Substitutions in a minibinder against UPF0342 protein GM661_14025

The target was UPF0342 protein GM661_14025 from Halanaerobiaceae.

Target sequence: MAVYDLSHRLAKMLKKSDEYKAYLEARKQVMTDEKTKEMLLDFKKEQYKLQAKQFSGQEIDEDDKKRLTNLQEIVNLNNVIKKYMEAEYRVTILLNDVQEILFGDLEIGLPQDEEKHPTD

Starting minibinder: DRERAVERLERAVNELSIFAIQINSADIDPEEREQVLRAILRGARRLRREVREELEEVGEDDEEERRFLNSLELRASFIIRLAERLLRRQ

Folding the sequences together gives this model.
């Protein structure tokens, strides 16, 4: 059985997963109300800003902690957004777990003398 | 110690992978998306460099840890390629 055939079957099974189906349903509920959709998009923008700061190596300061608390309050006030965020997280974890399985025992690339320089 | 450093690298790669997956389907302004993707790219390159440094210090008889670190390096490399691809769509 060829690698590509199995990969296509895996993609098909991911689309049939409970996690993906729940995500699509939660997304559908968000899309039924324009105000909820706009609120989610604003919430995601703030979430992505905080995550980008974290991954760029910057420490989380007191203003960041305040924003995180406010984001949590927004999620708690809107059940449709809360359900969307929960479903998104669950399907994302499934995708990450699959990726971890696929890469778990592979060794690819040269182990020394990398030509690229650190990029900050 | 080194075991704590490896655990921190695993958590960072996991969190960055999750973030990259989320941003891949995000519907946000192109300028903000570009800023986030560039942060992901910088973070992934830093993490890959740190994983490679740990790989050079792993003992010859620690096959399981070497394999684990190799998987982290590959995952970081995948995130780099994904971020680069998404930046070209801009």
């Amino acid at each position: 059985m060829a690698v590509y055939d199995l990969s296509h079957r895996l993609a098909k099974m991911l689309k049939k997963s409970d996690e993906y189906k729940a995500y699509l349903e939660a997304r559908k509920q968000v899309m039924t109300d324009e105000k909820t959709k706009e609120m989610l998009l604003d919430f995601k923008k703030e979430q992505y800003k905080l995550q980008a700061k974290q991954f760029s190596g910057q420490e989380i300061d007191e203003d960041d902690k305040k924003r995180l608390t406010n984001l949590q309050e927004i999620v708690n006030l809107n059940n449709v957004i809360k359900k969307y965020m929960e479903a998104e997280y669950r399907v994302t974890i499934l995708l990450n777990d699959v990726q971890e399985i696929l890469f778990g025992d592979l060794e690819i690339g040269l182990p020394q003398d990398e030509e690229k320089h650190p990029t900050d | 110690d080194r075991e704590r450093a490896v655990e921190r690298l695993e958590r960072a790669v996991n969190e960055l992978s999750i973030f990259a997956i989320q941003i891949n389907s995000a519907d946000i302004d192109p300028e903000e998306r570009e800023q986030v993707l560039r942060a992901i790219l910088r973070g992934a390159r830093r993490l890959r460099r740190e994983v490679r440094e740990e790989l050079e210090e792993v003992g010859e008889d620690d096959e399981e840890e070497r394999r684990f670190l190799n998987s982290l390096e590959l995952r970081a490399s995948f995130i780099i390629r994904l971020a680069e691809r998404l930046l070209r769509r801009q």

All structures and binding effects described here were computed predictions, and none was measured.

The variant I21A/S25P/R42E/L74V was predicted to bind more weakly than the starting design. It could not be placed reliably on the target, so only the old contacts offered clues. Binder I21 had rested against target T92, L95 and N96, and binder L74 against target F103, L106 and I108, while binder S25 and R42 were peripheral. Shortening two hydrophobic side chains plausibly cost packing, though the proline or the charge reversal could also have contributed.

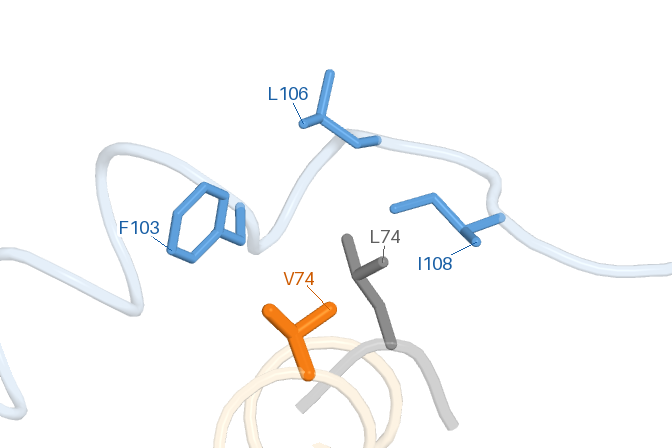
Binder L74V is shown with the old side chain in gray, the new one in orange, and target F103, L106 and I108 in blue. Dashes in these pictures mark polar contacts in a single prediction; only those that persist from model to model count as bonds in the text.

I23V/D27E/A39G was predicted to be advantageous and became the parent sequence, the design on which further substitutions were made. Binder V23 kept the contact with target Y48, and binder E27, like the aspartate, only grazed target L41. Binder A39 had sat against target A52, whereas glycine just brushed that area, and binder R42 gained contact with target S56. Removing the methyl group may have let helix 2 settle differently, but no substitution was tested alone.

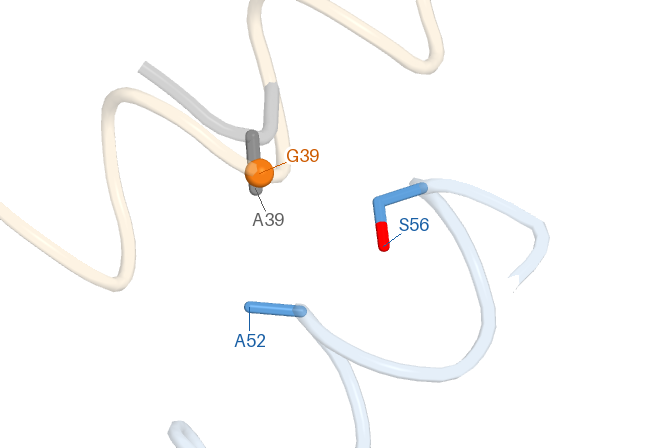
Binder A39G is shown with target A52 and S56.

E60R was predicted to be tolerated, without a gain, and was not kept. In this binder loop, glutamate had no lasting target contact and arginine only just reached target D113. Such a glancing approach between opposite charges was probably worth little.

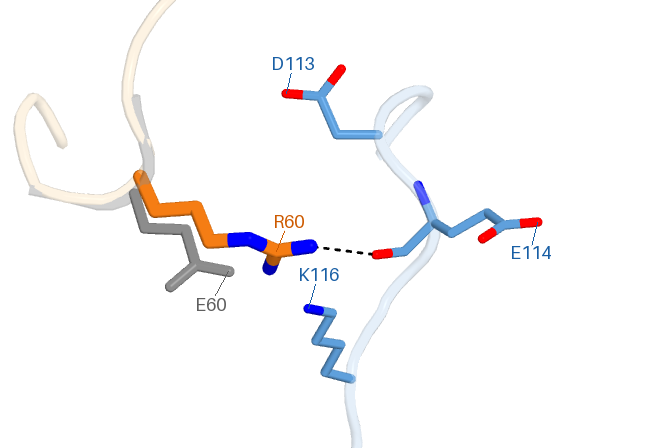
Binder E60R appears with target D113, E114 and K116.

With I28E/D29E/S71E/R75K, the design was expected to be a weaker binder. Binder K75 preserved the arginine's salt bridge to target E100 but lost its hydrogen bond to target N96 and its packing against target F103. Binder E71 put a negative charge near target D105. In the binder loop, E28 offered target Y48 a charged side chain in place of a hydrophobic one, A26 lost contact with that ring, and position 29 lost a faint contact with target K45. Several of these changes could have hurt.

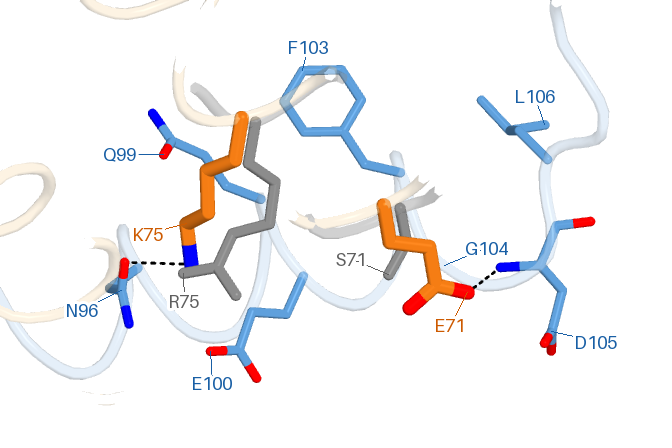
Binder R75K and S71E are shown with target N96, E100, F103, G104 and D105.

E10R/Q22K/E60R/S71V was predicted to bind more tightly and became the parent sequence. Binder R10 formed a salt bridge with target E100, where the glutamate had made no stable contact. Binder K22 gave up the glutamine's contact with target Y48, stayed against target E88 and hydrogen bonded to target T92. Binder S71 had touched target G104, but valine reached the target's hydrophobic F103, L106 and I108. Better matching of charge and hydrophobicity was a likely explanation, and E60R alone had done little. The binder also shifted: its I18 gained target L95 and its N70 bonded to the backbone of target I108, while its E15, S17 and I21 lost contacts.

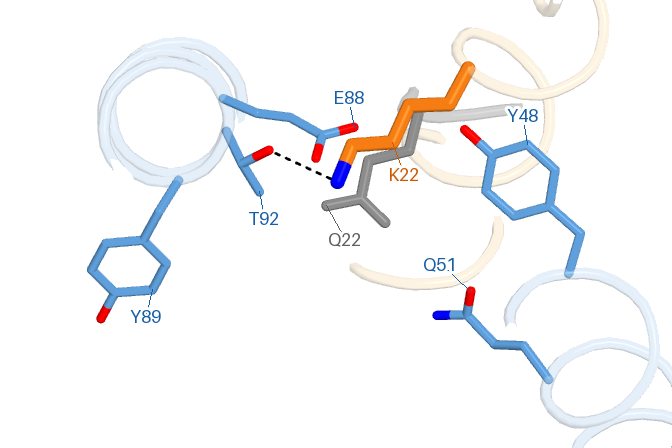
Binder Q22K is shown among target Y48, Q51, E88, Y89 and T92.

L16D/I28V/R42L/E63D was predicted to be severely damaging. Binder L16 had lain against target F55, and aspartate put a carboxylate against that same nonpolar ring, probably the main cost. Binder L42 also lost the arginine's contact with target S56. Binder position 28 moved from target K45 to Y48, and position 63 stayed at the fringe.

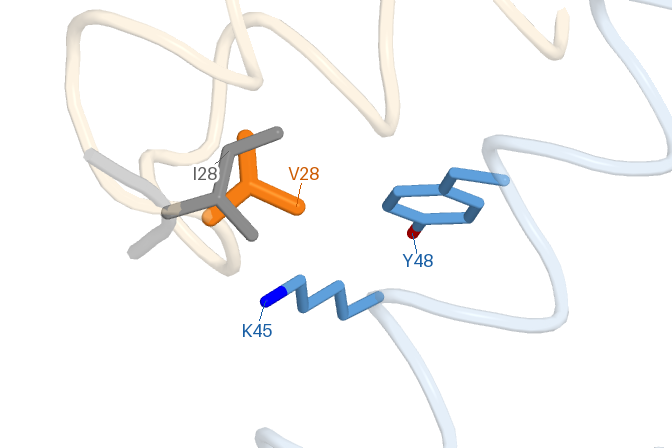
Binder I28V is shown beside target K45 and Y48.

V36I on its own was predicted to be advantageous and was carried forward. In binder helix 2, valine had contacted target Y48, K49 and A52, and isoleucine retained Y48 and K49. Elsewhere, binder E32 gained a salt bridge to target K45, and binder L74 and F78 met target I108 and F103, respectively, while binder I28 and V71 lost some packing. The extra methylene may have improved the fit and adjusted how the helices sat, although the local contacts alone did not explain the gain.

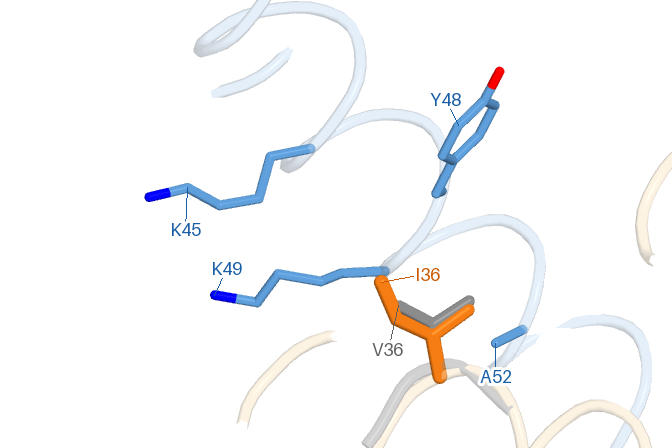
Binder V36I appears with target K45, Y48, K49 and A52.

Predicted binding was essentially unchanged by R46I/E63M/N70S, so the parent sequence stayed. Binder position 46 traded target G57 for S56, and position 63 remained marginal. Binder S70 lost the asparagine's hydrogen bond to the backbone of target I108 and most of its packing there. That bond seemed dispensable, unless another substitution compensated.

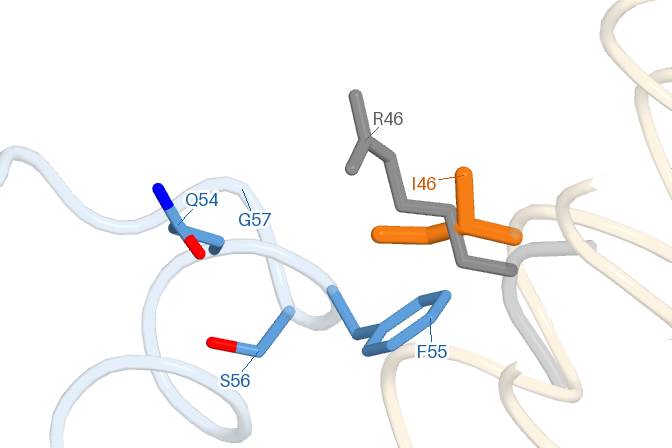
Binder R46I is shown with target Q54, F55, S56 and G57.

I18A/F19L/R75F was expected to be a much weaker binder. Binder I18 had fitted against target T92, L95 and N96, and alanine held none of them. Binder L19 still reached target Y48, Q51, A52 and F55, but without an aromatic ring. Binder F75 stayed against target Q99 and F103 but could not make the arginine's hydrogen bond to Q99. Binder S17 and K22 lost hydrogen bonds too, although binder N14 gained one. Poorer packing along helix 1 was a reasonable explanation, but it could not be separated from the loss of R75.

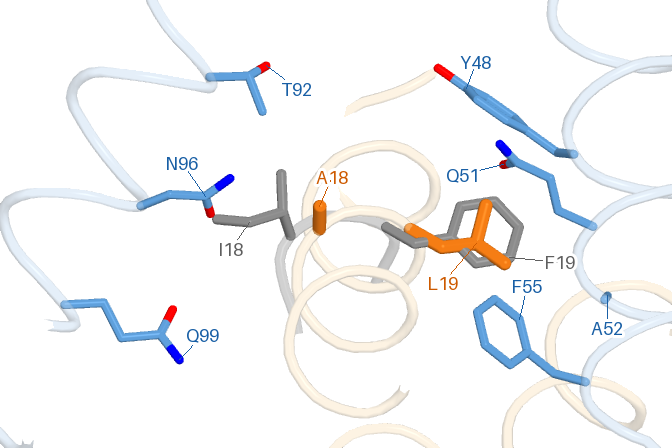
Binder F19L and I18A are shown with target Y48, Q51, A52, F55, T92 and N96.

I36W/G43Y/R60N was predicted to bind far more weakly, and it gave no trustworthy model of the complex. Binder I36 had been seated against target Y48 and K49, binder G43 had lain just within reach of target F55 and S56, and binder R60 was peripheral. The large aromatic side chains probably did not fit where helix 2 approached the target.

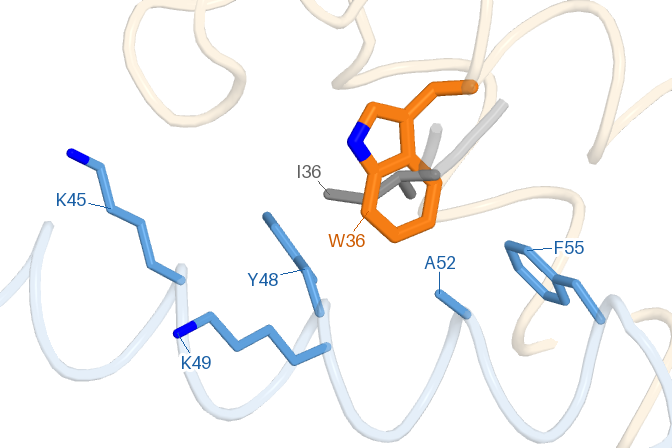
Binder I36W is shown with target K45, Y48, K49, A52 and F55.

The combination A12L/V58I/R66H/L74H was predicted to be damaging. Binder H66 lost the arginine's hydrogen bond and packing with target Q112, and the more polar binder H74 only skimmed target I108, where leucine had packed. Binder V71 and F78 also came away from target F103, and binder N14 replaced S17 as a hydrogen bond partner of target Q99. Binder positions 12 and 58 had little contact before or after, which suggested a looser helix 3 as the cause.

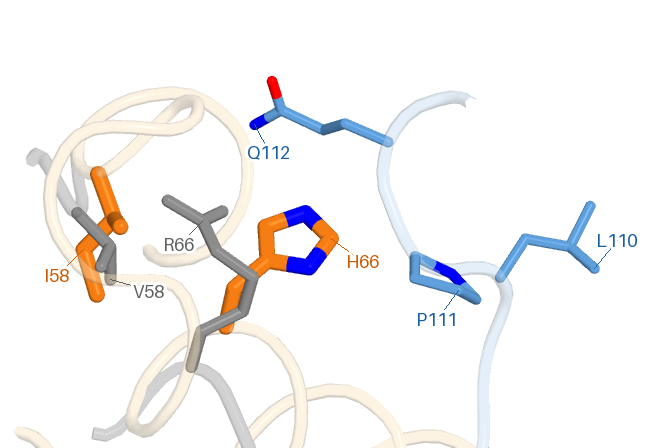
Binder R66H and V58I appear with target L110, P111 and Q112.

Much weaker binding was predicted for A12W/F19N/R75S, whose bound arrangement was uncertain. Binder F19 had nestled among target Y48, Q51, A52 and F55, a largely nonpolar site poorly suited to asparagine. Serine was probably too short to replace binder R75 at target Q99 and F103, and tryptophan at binder position 12 may have crowded target F55.

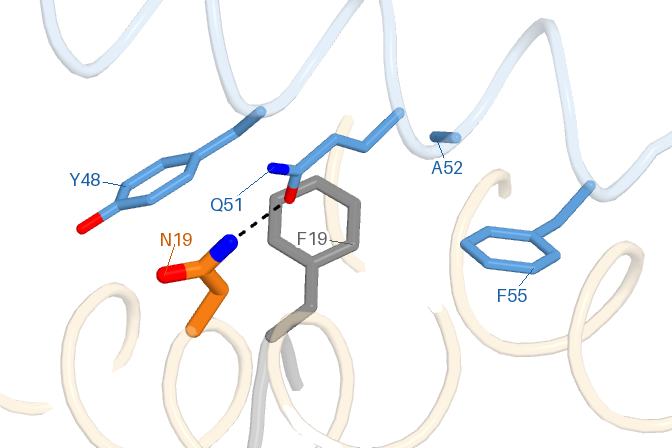
Binder F19N is shown among target Y48, Q51, A52 and F55.

G39P alone was predicted to be highly damaging. Proline made fuller contact with target A52 than glycine had, and binder E15 and K22 gained some packing. However, binder E27 lost a salt bridge to target K37, binder R42 left target S56, and binder F78 left target F103. Proline lacks the amide hydrogen needed in the middle of a helix, so it probably distorted helix 2 or wedged it away from the target.

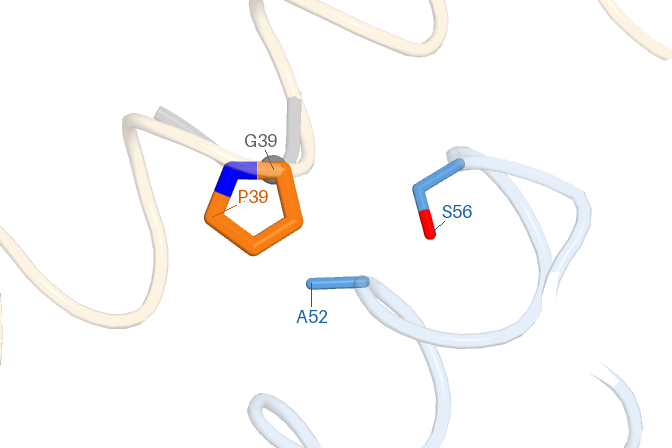
Binder G39P is shown next to target A52 and S56.

E32D/Q35E/E63R was expected to be a stronger binder and became the parent sequence. Binder D32 kept the salt bridges to target K45 and K49 and added packing against K49, which binder E35 now lightly approached as well. Binder E63 had only grazed target P111, whereas arginine formed a salt bridge with target E114. Binder E27 also settled against target L41, and binder R67 bonded to the backbone of target L106, though binder F78 lost target F103. All three new residues suited the nearby charges, but their separate contributions were unknown.

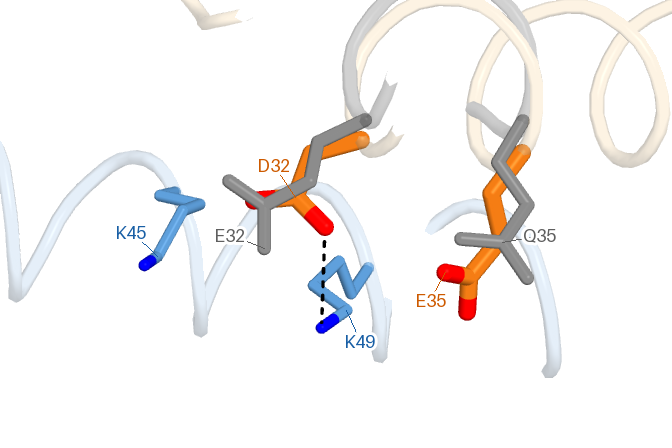
Binder E32D and Q35E are shown with target K45 and K49.

I21M/E31D/D61G was predicted to be tolerated but brought no improvement and was not retained. None of these binder positions had a persistent target contact in the parent sequence, and afterward only M21 brushed target L95. The interface apparently depended little on them.

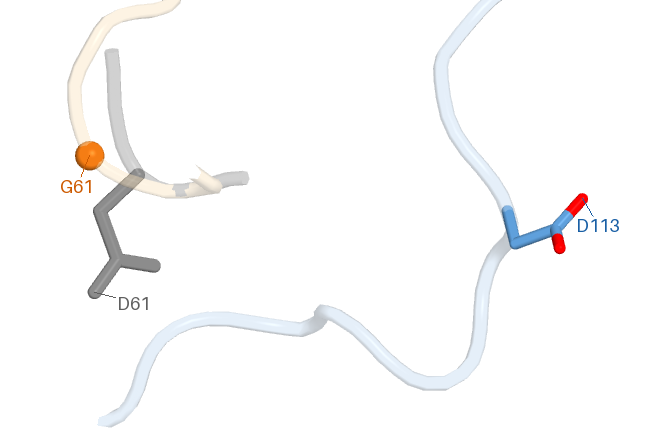
Binder D61G appears with target D113.

R46K was predicted to be neutral, leaving the parent sequence in place. Binder R46 had rested on target G57, while lysine made only light contact with target F55, S56 and G57. Together with the earlier isoleucine variant, this suggested a permissive position.

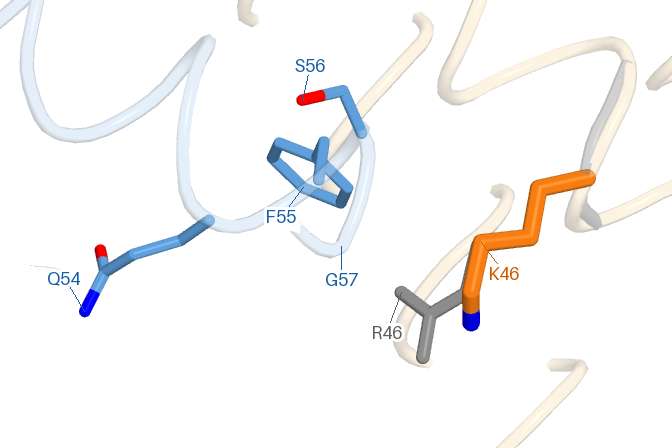
Binder R46K is shown near target Q54, F55, S56 and G57.

F19Y/R63A/R67H was predicted to bind much more weakly, with no dependable placement on the target. Alanine could not keep binder R63's salt bridge to target E114. Binder R67 had hydrogen bonded to the backbone of target G104 and L106 and lain along target D105 to E107, a reach that histidine was unlikely to match. The added hydroxyl at binder position 19 may also have fitted poorly among target Y48, Q51, A52 and F55, but the blame could not be divided.

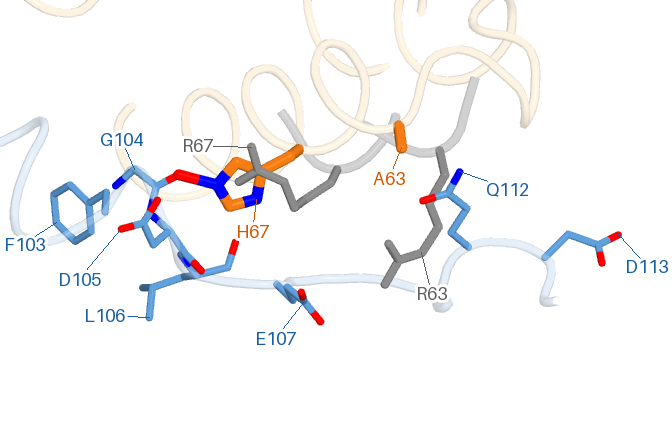
Binder R67H and R63A are shown with target G104, D105, L106, E107, Q112 and D113.

The best design overall carried E10R/Q22K/I23V/D27E/E32D/Q35E/V36I/A39G/E60R/E63R/S71V. It was predicted to bind far more tightly than the starting design, and its interface was modelled with confidence.

Final sequence: DRERAVERLRRAVNELSIFAIKVNSAEIDPEDREEILRGILRGARRLRREVREELEEVGRDDREERRFLNVLELRASFIIRLAERLLRRQ

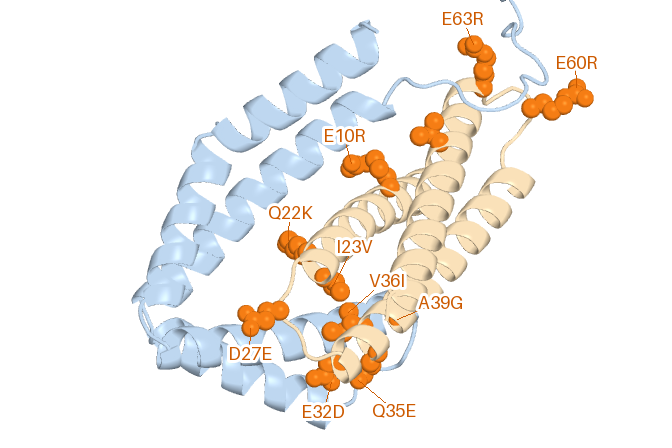
The whole final complex is shown with the target in pale blue, the binder in pale orange, and side chains that differ from the start as orange spheres.

The predictions favored a hydrophobic center on binder helix 1: L16 against target F55, I18 against target T92, L95 and N96, and F19 among target Y48, Q51, A52 and F55. Binder V23, I28 and I36 supplied aliphatic packing around target Y48, and V36I was the only gain isolated to one substitution. On helix 3, the preference was for aliphatic residues at binder 71 and 74, facing the target patch of F103, L106 and I108. Arginine was favored at binder 67 for the backbone of target G104 and L106, and at binder 75 for target Q99 and F103.

Around that center, the predictions favored complementary charge: acidic residues at binder 27 and 32 for target K37, K45 and K49, and basic residues at binder 10, 22 and 63 for target E100, E88 and E114, respectively. They argued directly against proline at binder 39. From grouped substitutions, and so less certainly, they also argued against acids at binder 16 or 71, bulky aromatics at 36 or 43, smaller or more polar side chains at 18 or 74, and replacing the binder's F19, R67 or R75.